Side-chain replacements in a nanobody designed against ferrous iron transport protein A

The target is ferrous iron transport protein A from Pseudomonadota.

Target sequence: MKTTLKEFAVGDNGRVLGFQGGGGTYRRKLLSMGITPGVALEVVRVAPLGDPVEIRVRGTSVSLRRDEAAVLEVERI

Starting nanobody, numbered sequentially along the chain: QLQLVESGGGLVQAGGSMRLSCAASRNDGILFMGWHRQAPGKQRELVAKIGSKRIDYADSVKGRFTISRDNTKNTVYLQMNSLKVEDTAVYYCAAREYDGPGFYWGQGTQVTVSS

Co-folded model of the target and the binder:
């Protein structure tokens, strides 16, 4: 059903659903990057250790730490 | 508003080839594009999808169909080779934007493969 961004591979597309467990401090940072419910994204790079994860959202690339990706709830599209 | 214009459909004999084109009315805002098809009495299904990092195909068309993109023209193509009667369908261009809940669709173009 829903999953988190950390499960995504390069080239996967998702739609943001929200933040797992409310997201805490990470929620504010993610929202400030334009990662809001309803927005679509693509994973464009995953560093060798899984951190950071680079995504394209709203026409721009942003880098997320592993713990940020873990709280970002997405559905595959 | 984003508009998608398909071209290239028609009638072709089994074993033949056909190329579909889809032009988008603007160059920005598009996350990925692709092709879906709907055969009579069936649900619309994904045929091919092209994003910035990966291309995906339905299993039924792998090795026979090729999707490609002209980044300067915001146009995608579907080269269909070794066509089978089972490929007969209305083919729809689809696009997904990163701001929006769903797909934009073209009007569709009929592809008919005769035996």
């Amino acid at each position: 059903m829903k999953t988190t961004l950390k499960e995504f591979a390069v080239g996967d597309n998702g739609r943001v659903l929200g933040f797992q467990g409310g997201g805490g401090t990470y929620r504010r940072k993610l929202l400030s990057m334009g990662i809001t419910p309803g927005v679509a994204l693509e994973v464009v790079r995953v560093a060798p250790l899984g951190d950071p994860v680079e995504i394209r959202v709203r026409g721009t690339s942003v880098s997320l730490r592993r713990d940020e990706a873990a709280v970002l709830e997405v559905e595959r599209i | 508003q984003l508009q998608l214009v398909e071209s290239g459909g028609g009638l072709v004999q089994a074993g033949g080839s056909m190329r579909l084109s889809c032009a988008a009315s603007r160059n920005d805002g598009i996350l990925f594009m692709g092709w879906h098809r709907q055969a009579p009495g069936k649900q619309r299904e994904l045929v091919a999808k092209i994003g910035s990092k990966r291309i995906d195909y339905a299993d039924s068309v792998k090795g026979r169909f090729t999707i490609s993109r002209d980044n300067t023209k915001n146009t995608v193509y579907l080269q269909m080779n070794s066509l089978k009667v089972e490929d007969t369908a209305v083919y729809y261009c689809a696009a997904r934007e990163y701001d929006g809940p769903g797909f934009y669709w073209g009007q569709g173009t009929q592809v008919t493969v005769s035996s």

All structures and effects on binding described here come from computational predictions of the complex, not from measurement.

Trial 1 makes Y98R in CDR3 of the starting design, the first parent, and predicted affinity is lower. Tyr98 forms a backbone-to-backbone hydrogen bond with target Ala40 and lies against target Arg58 and Gly59. The variant cannot be placed reliably, but arginine would remove the ring and put a positive charge beside Arg58, a plausible source of repulsion.

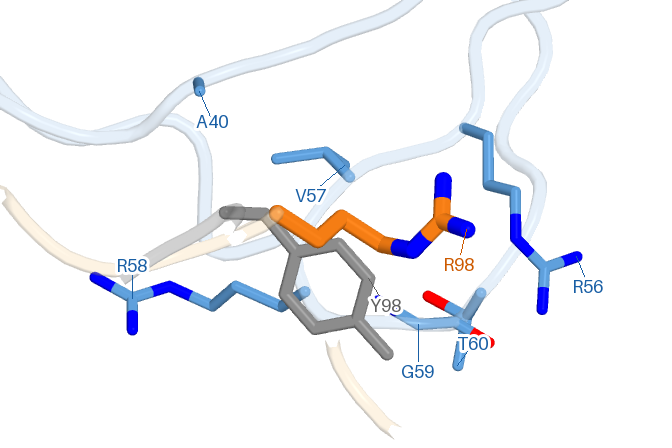
Y98R laid onto the parent's pose, with the old side chain in gray, the new one in orange and target residues, including Ala40, Arg58 and Gly59, in blue. Each close-up shows one of several predicted models, with close polar atoms joined by dashes; some don't hold up in repeat predictions, and the text doesn't count them.

In trial 2, R96F in CDR3 leaves predicted affinity essentially unchanged. Arg96 rests on target Ile77, close to the like charge of target Arg15. Phe96 removes that pairing and contacts target Arg15, Ala40 and Ile77. These contacts look more suitable and do not explain the lack of a gain. The parent is retained.

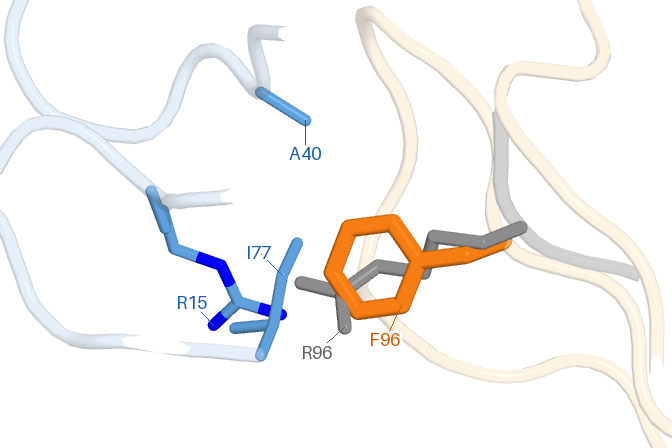
R96F with target Arg15, Ala40 and Ile77.

Trial 3, F32S in CDR1, comes out behind in the prediction. Phe32 lies against target Asn13 and Ile77, and serine is probably too small and polar to cover the same surface. The model gives no dependable arrangement for the variant.

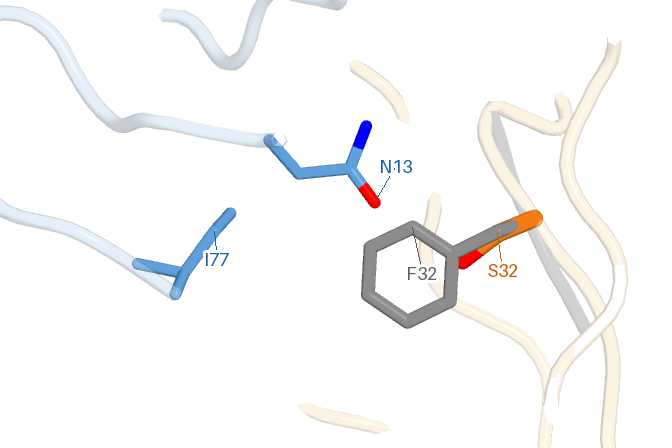
F32S with target Asn13 and Ile77.

Trial 4 tests F32V, which also gives a poorer predicted binder with an uncertain placement. Valine is hydrophobic but short and branched, so nonpolar character alone seems insufficient without the reach of the ring toward target Asn13 and Ile77.

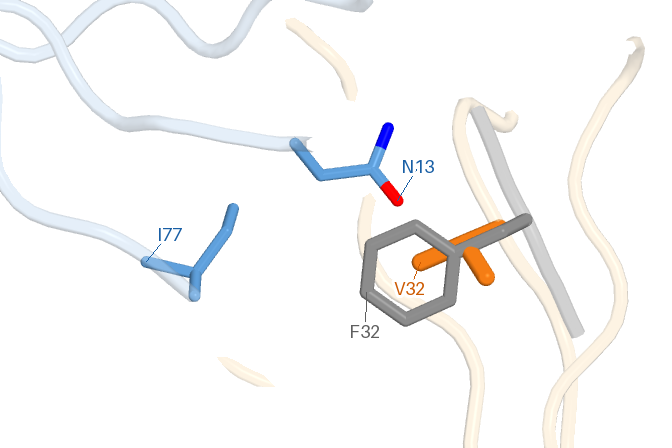
F32V beside target Asn13 and Ile77.

In trial 5, S52D in CDR2 is predicted to destabilize the complex. Ser52 hydrogen bonds to target Glu42 through both its backbone and its hydroxyl. The new contacts are unresolved, but exchanging a hydrogen-bond donor for a carboxylate next to Glu42 would be expected to cause repulsion.

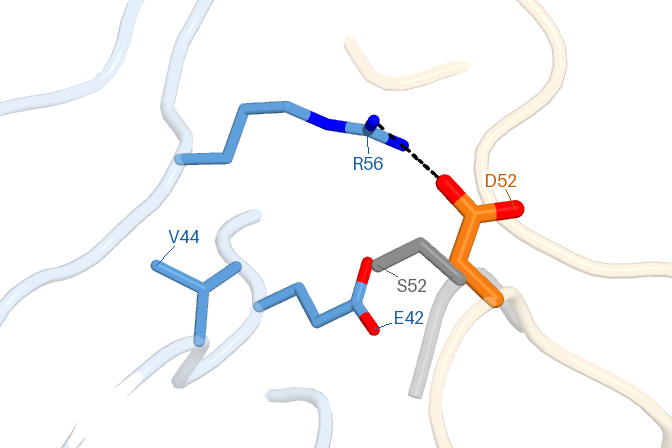
S52D with target Glu42, Val44 and Arg56.

Trial 6 introduces F32H, and the predicted effect is negative. Histidine keeps a flat ring, yet the variant finds no well-defined position on the target. Together with the serine and valine results, this suggests that the surface at target Asn13 and Ile77 prefers a side chain that is both large and nonpolar.

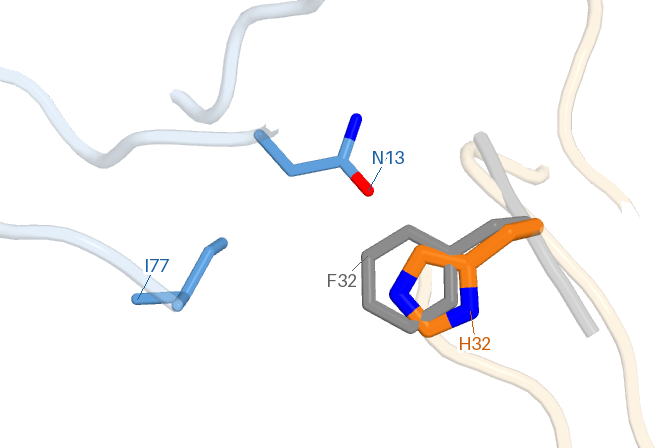
F32H next to target Asn13 and Ile77.

Trial 7 makes G100Y in CDR3, and predicted affinity is lower. Gly100 only grazes target Gly38, and the variant has no trustworthy geometry, so the contacts offer little explanation. The loop may need the backbone freedom of glycine or lack room for a ring.

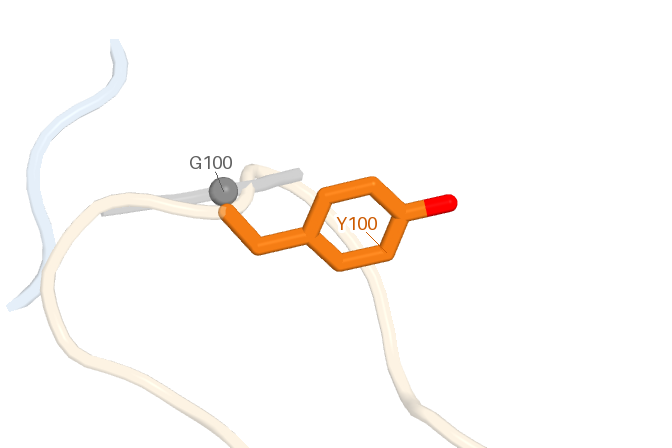
G100Y, with no target residue near enough to be drawn.

Trial 8, K53A in CDR2, comes out ahead in the prediction. Lys53 touches target Val10 and Val44 while its backbone hydrogen bonds to target Glu42. Ala53 gives up Val10 but keeps the hydrogen bond and the Val44 contact, and binder Leu31 gains a contact with Glu42. A methyl group may suit this nonpolar spot better than a long, flexible, charged chain. The K53A variant becomes the parent.

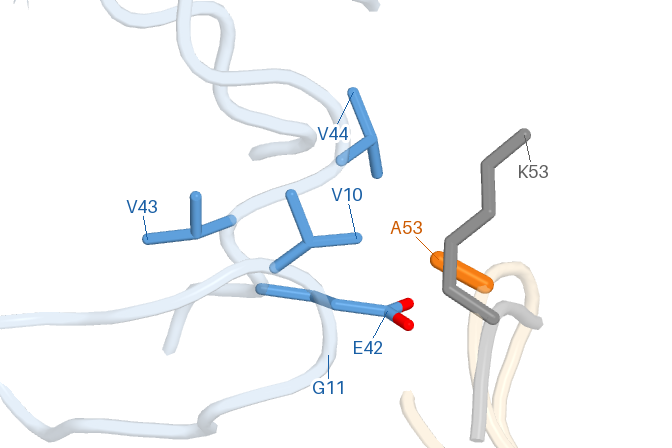
K53A with target Val10, Glu42 and Val44.

In trial 9, L31F in CDR1 gives a much poorer predicted binder. Leu31 fits against target Asn13, Ala40, Leu41 and Glu42, all in strands. No reliable complex emerges with Phe31. Since both residues are hydrophobic, shape is the likelier cause, with the wider, rigid ring crowding a site that accommodates leucine.

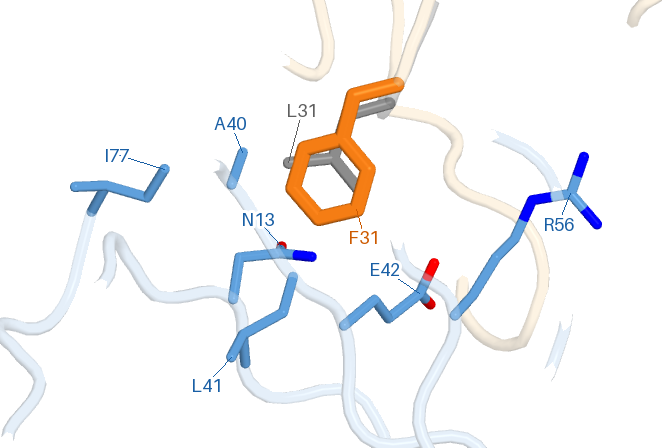
L31F among target Asn13, Ala40, Leu41 and Glu42.

Trial 10 makes D99Y in CDR3, with a negative predicted effect. Asp99 forms a salt bridge with target Arg58, which neutral tyrosine cannot reproduce. Where the ring would sit is uncertain, but it apparently does not make up for the lost charge pair.

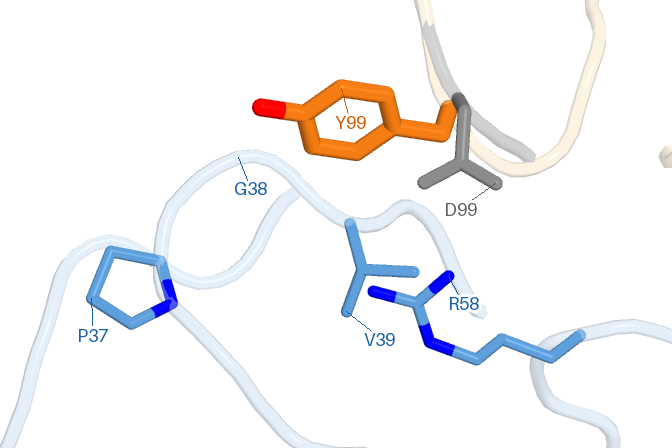
D99Y with target Pro37, Gly38, Val39 and Arg58.

In trial 11, R96S lowers predicted affinity by a large margin and leaves the binding geometry undetermined. Like phenylalanine, serine removes the positive charge near target Arg15, but it is probably too short to reach target Ile77. The comparison suggests that filling this space matters more than relieving the repulsion.

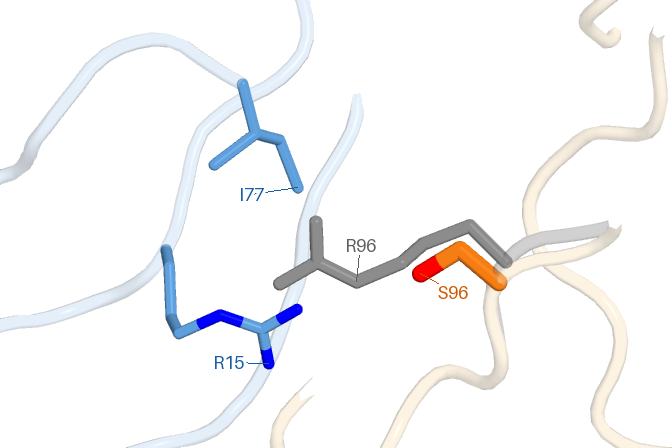
R96S with target Arg15 and Ile77.

Trial 12, G51S in CDR2, comes out behind in the prediction. Gly51 makes only marginal contact with target Glu42, whereas Ser51 hydrogen bonds to it. Binder Ala53 now rests against Glu42 but loses its backbone hydrogen bond to that residue. Binder Leu31 also loses contact with target Ala40, and binder Tyr98 loses a hydrogen bond to target Arg56. The added bond thus appears to cost more elsewhere than it provides locally.

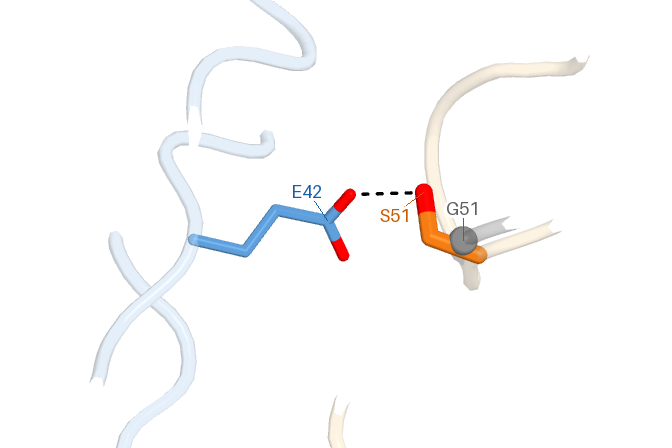
G51S beside target Glu42.

Trial 13 introduces R54F in CDR2, which is predicted to destabilize the complex strongly. Arg54 hydrogen bonds to the backbone of target Val10, lies along target Gly11 and forms a salt bridge with target Asp12. Phenylalanine can supply neither polar interaction, which may be why the variant has no convincing fit.

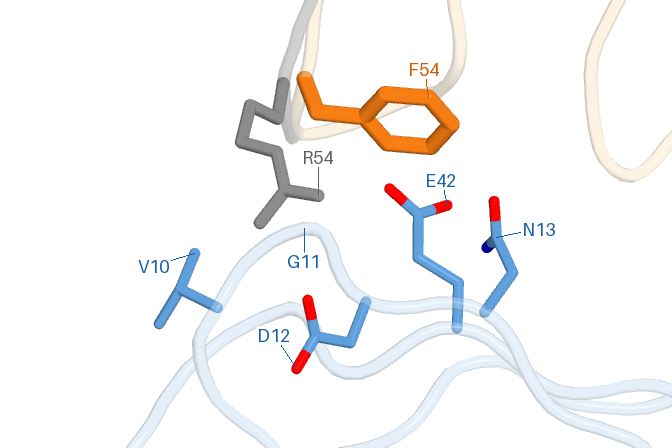
R54F with target Val10, Gly11 and Asp12.

In trial 14, R96Y gives a better predicted binder. Where Arg96 brought a like charge close to target Arg15, Tyr96 hydrogen bonds to it, and the ring lies against target Arg15, Ala40 and Ile77. Binder Phe32 also regains the Ile77 contact it had in the starting design. Phenylalanine at position 96 touched the same residues without benefit, which points to the hydroxyl as the useful addition, although that trial had a different parent. K53A+R96Y is carried forward.

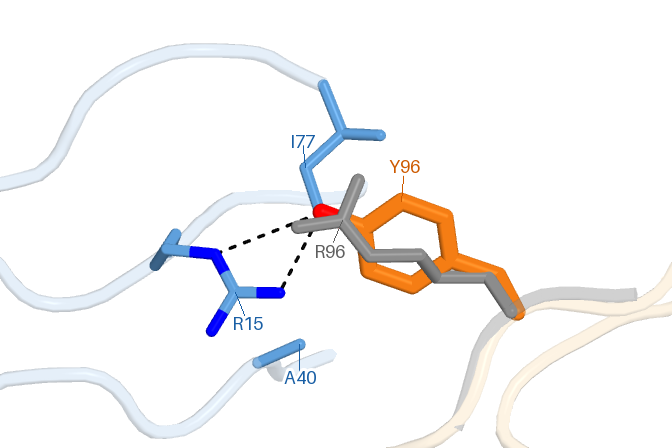
R96Y with target Arg15, Ala40 and Ile77.

Trial 15 tests R54N, and predicted affinity is much lower. The variant's contacts cannot be assigned with confidence. Asparagine can donate hydrogen bonds, but it has no charge to pair with target Asp12 and is probably too short to reach the backbone of target Val10 as arginine does.

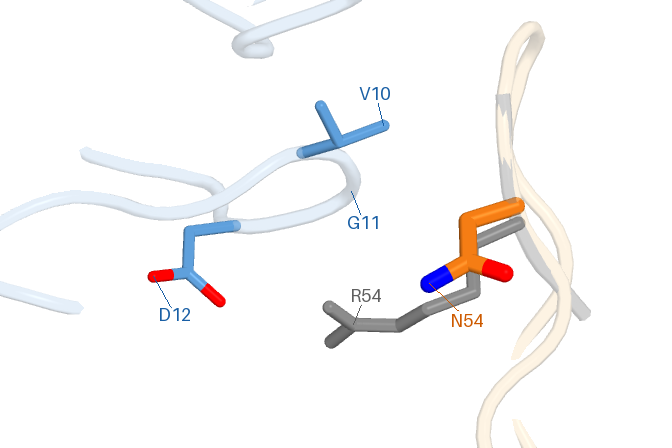
R54N beside target Val10, Gly11 and Asp12.

In trial 16, S52Y is predicted to stabilize the complex. Tyr52 loses the side-chain hydrogen bond that serine made to target Glu42, keeps the backbone one, and lays its ring against target Val44 and Arg56. Binder Asp99 also gains packing against target Arg58. Covering a valine and the long side chain of an arginine plausibly outweighs the lost bond, and unlike aspartate, tyrosine brings no negative charge to Glu42. The parent is now S52Y+K53A+R96Y.

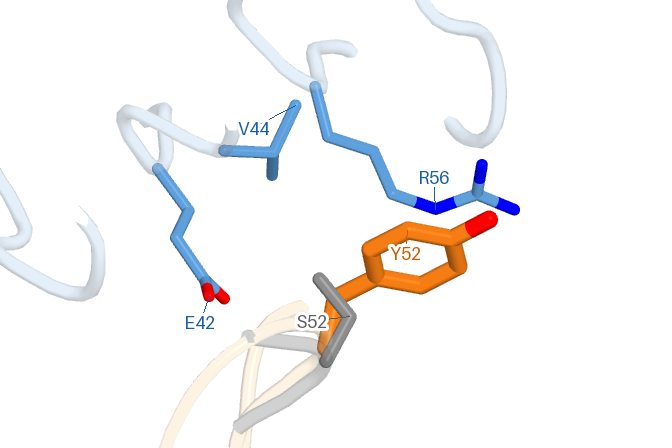
S52Y with target Glu42, Val44 and Arg56.

Trial 17, R54Y, comes out far behind in the prediction. Tyr54 contacts target Val10 and Gly11 and makes a backbone hydrogen bond to target Glu42, but the Asp12 salt bridge and the hydrogen bond to Val10 are gone. Binder Tyr52 gains a hydrogen bond to target Arg56, while binder Leu31 loses contact with target Asn13 and Glu42, and binder Tyr98 loses its hydrogen bond to the backbone of target Gly59. Every replacement tried at position 54 removes the positive charge, consistent with a central role for the salt bridge.

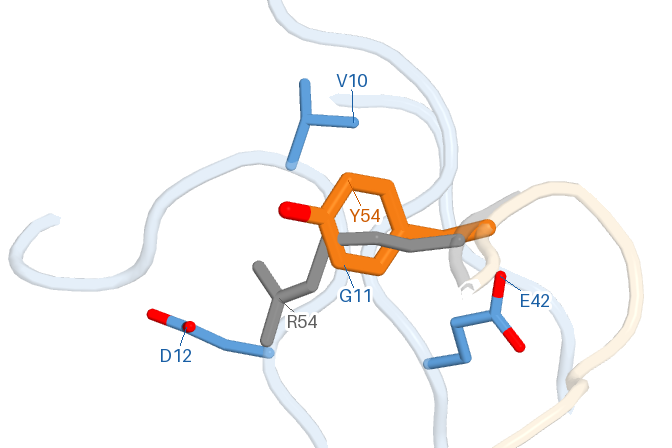
R54Y with target Val10, Gly11, Asp12 and Glu42.

The highest-ranked variant of the series is S52Y+K53A+R96Y. It is a far better predicted binder than the starting design, and its interface is modelled with confidence.

Final sequence: QLQLVESGGGLVQAGGSMRLSCAASRNDGILFMGWHRQAPGKQRELVAKIGYARIDYADSVKGRFTISRDNTKNTVYLQMNSLKVEDTAVYYCAAYEYDGPGFYWGQGTQVTVSS

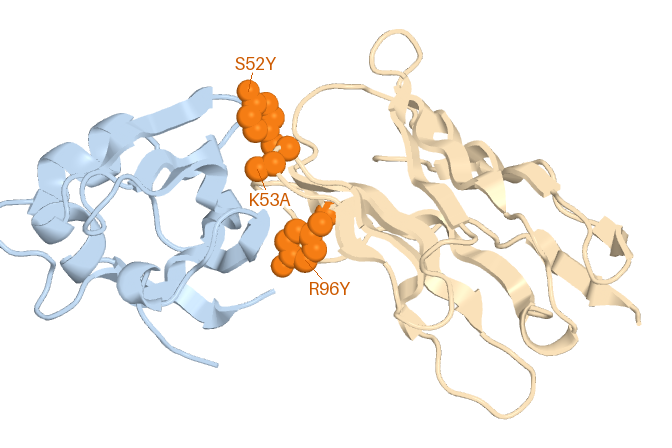
The whole final complex, with the target in pale blue, the binder in pale orange and the side chains of S52Y+K53A+R96Y as orange spheres.

The predictions favor a binder that holds the target's strands through backbone hydrogen bonds, from binder positions 52 and 53 to target Glu42 and from position 98 to target Ala40, and that matches the charges around them. On the binder, this calls for arginine at 54 opposite target Asp12 and aspartate at 99 opposite target Arg58. Binder Lys49 hydrogen bonds to target Asn13, although its importance is untested.

For packing, the predictions favor tyrosine at binder position 52 over target Val44 and Arg56, at 98 along target Val57 to Gly59, and at 96, where it both covers target Ala40 and Ile77 and hydrogen bonds to Arg15. Each of these tyrosines sits beside a target arginine. Among the residues compared, the binder also does best with leucine at 31, a large nonpolar ring at 32, a small alanine at 53 and glycine at 51 and 100.

The largest predicted penalties come from replacing binder Arg54, putting phenylalanine at 31 or shrinking position 96 to serine. The predictions also disfavor a negative charge at 52, a positive charge at 98, smaller or more polar residues at 32, and trading the salt bridge at 99 for a ring. An added hydrogen bond, as with serine at 51, is not expected to help when it displaces contacts already in place.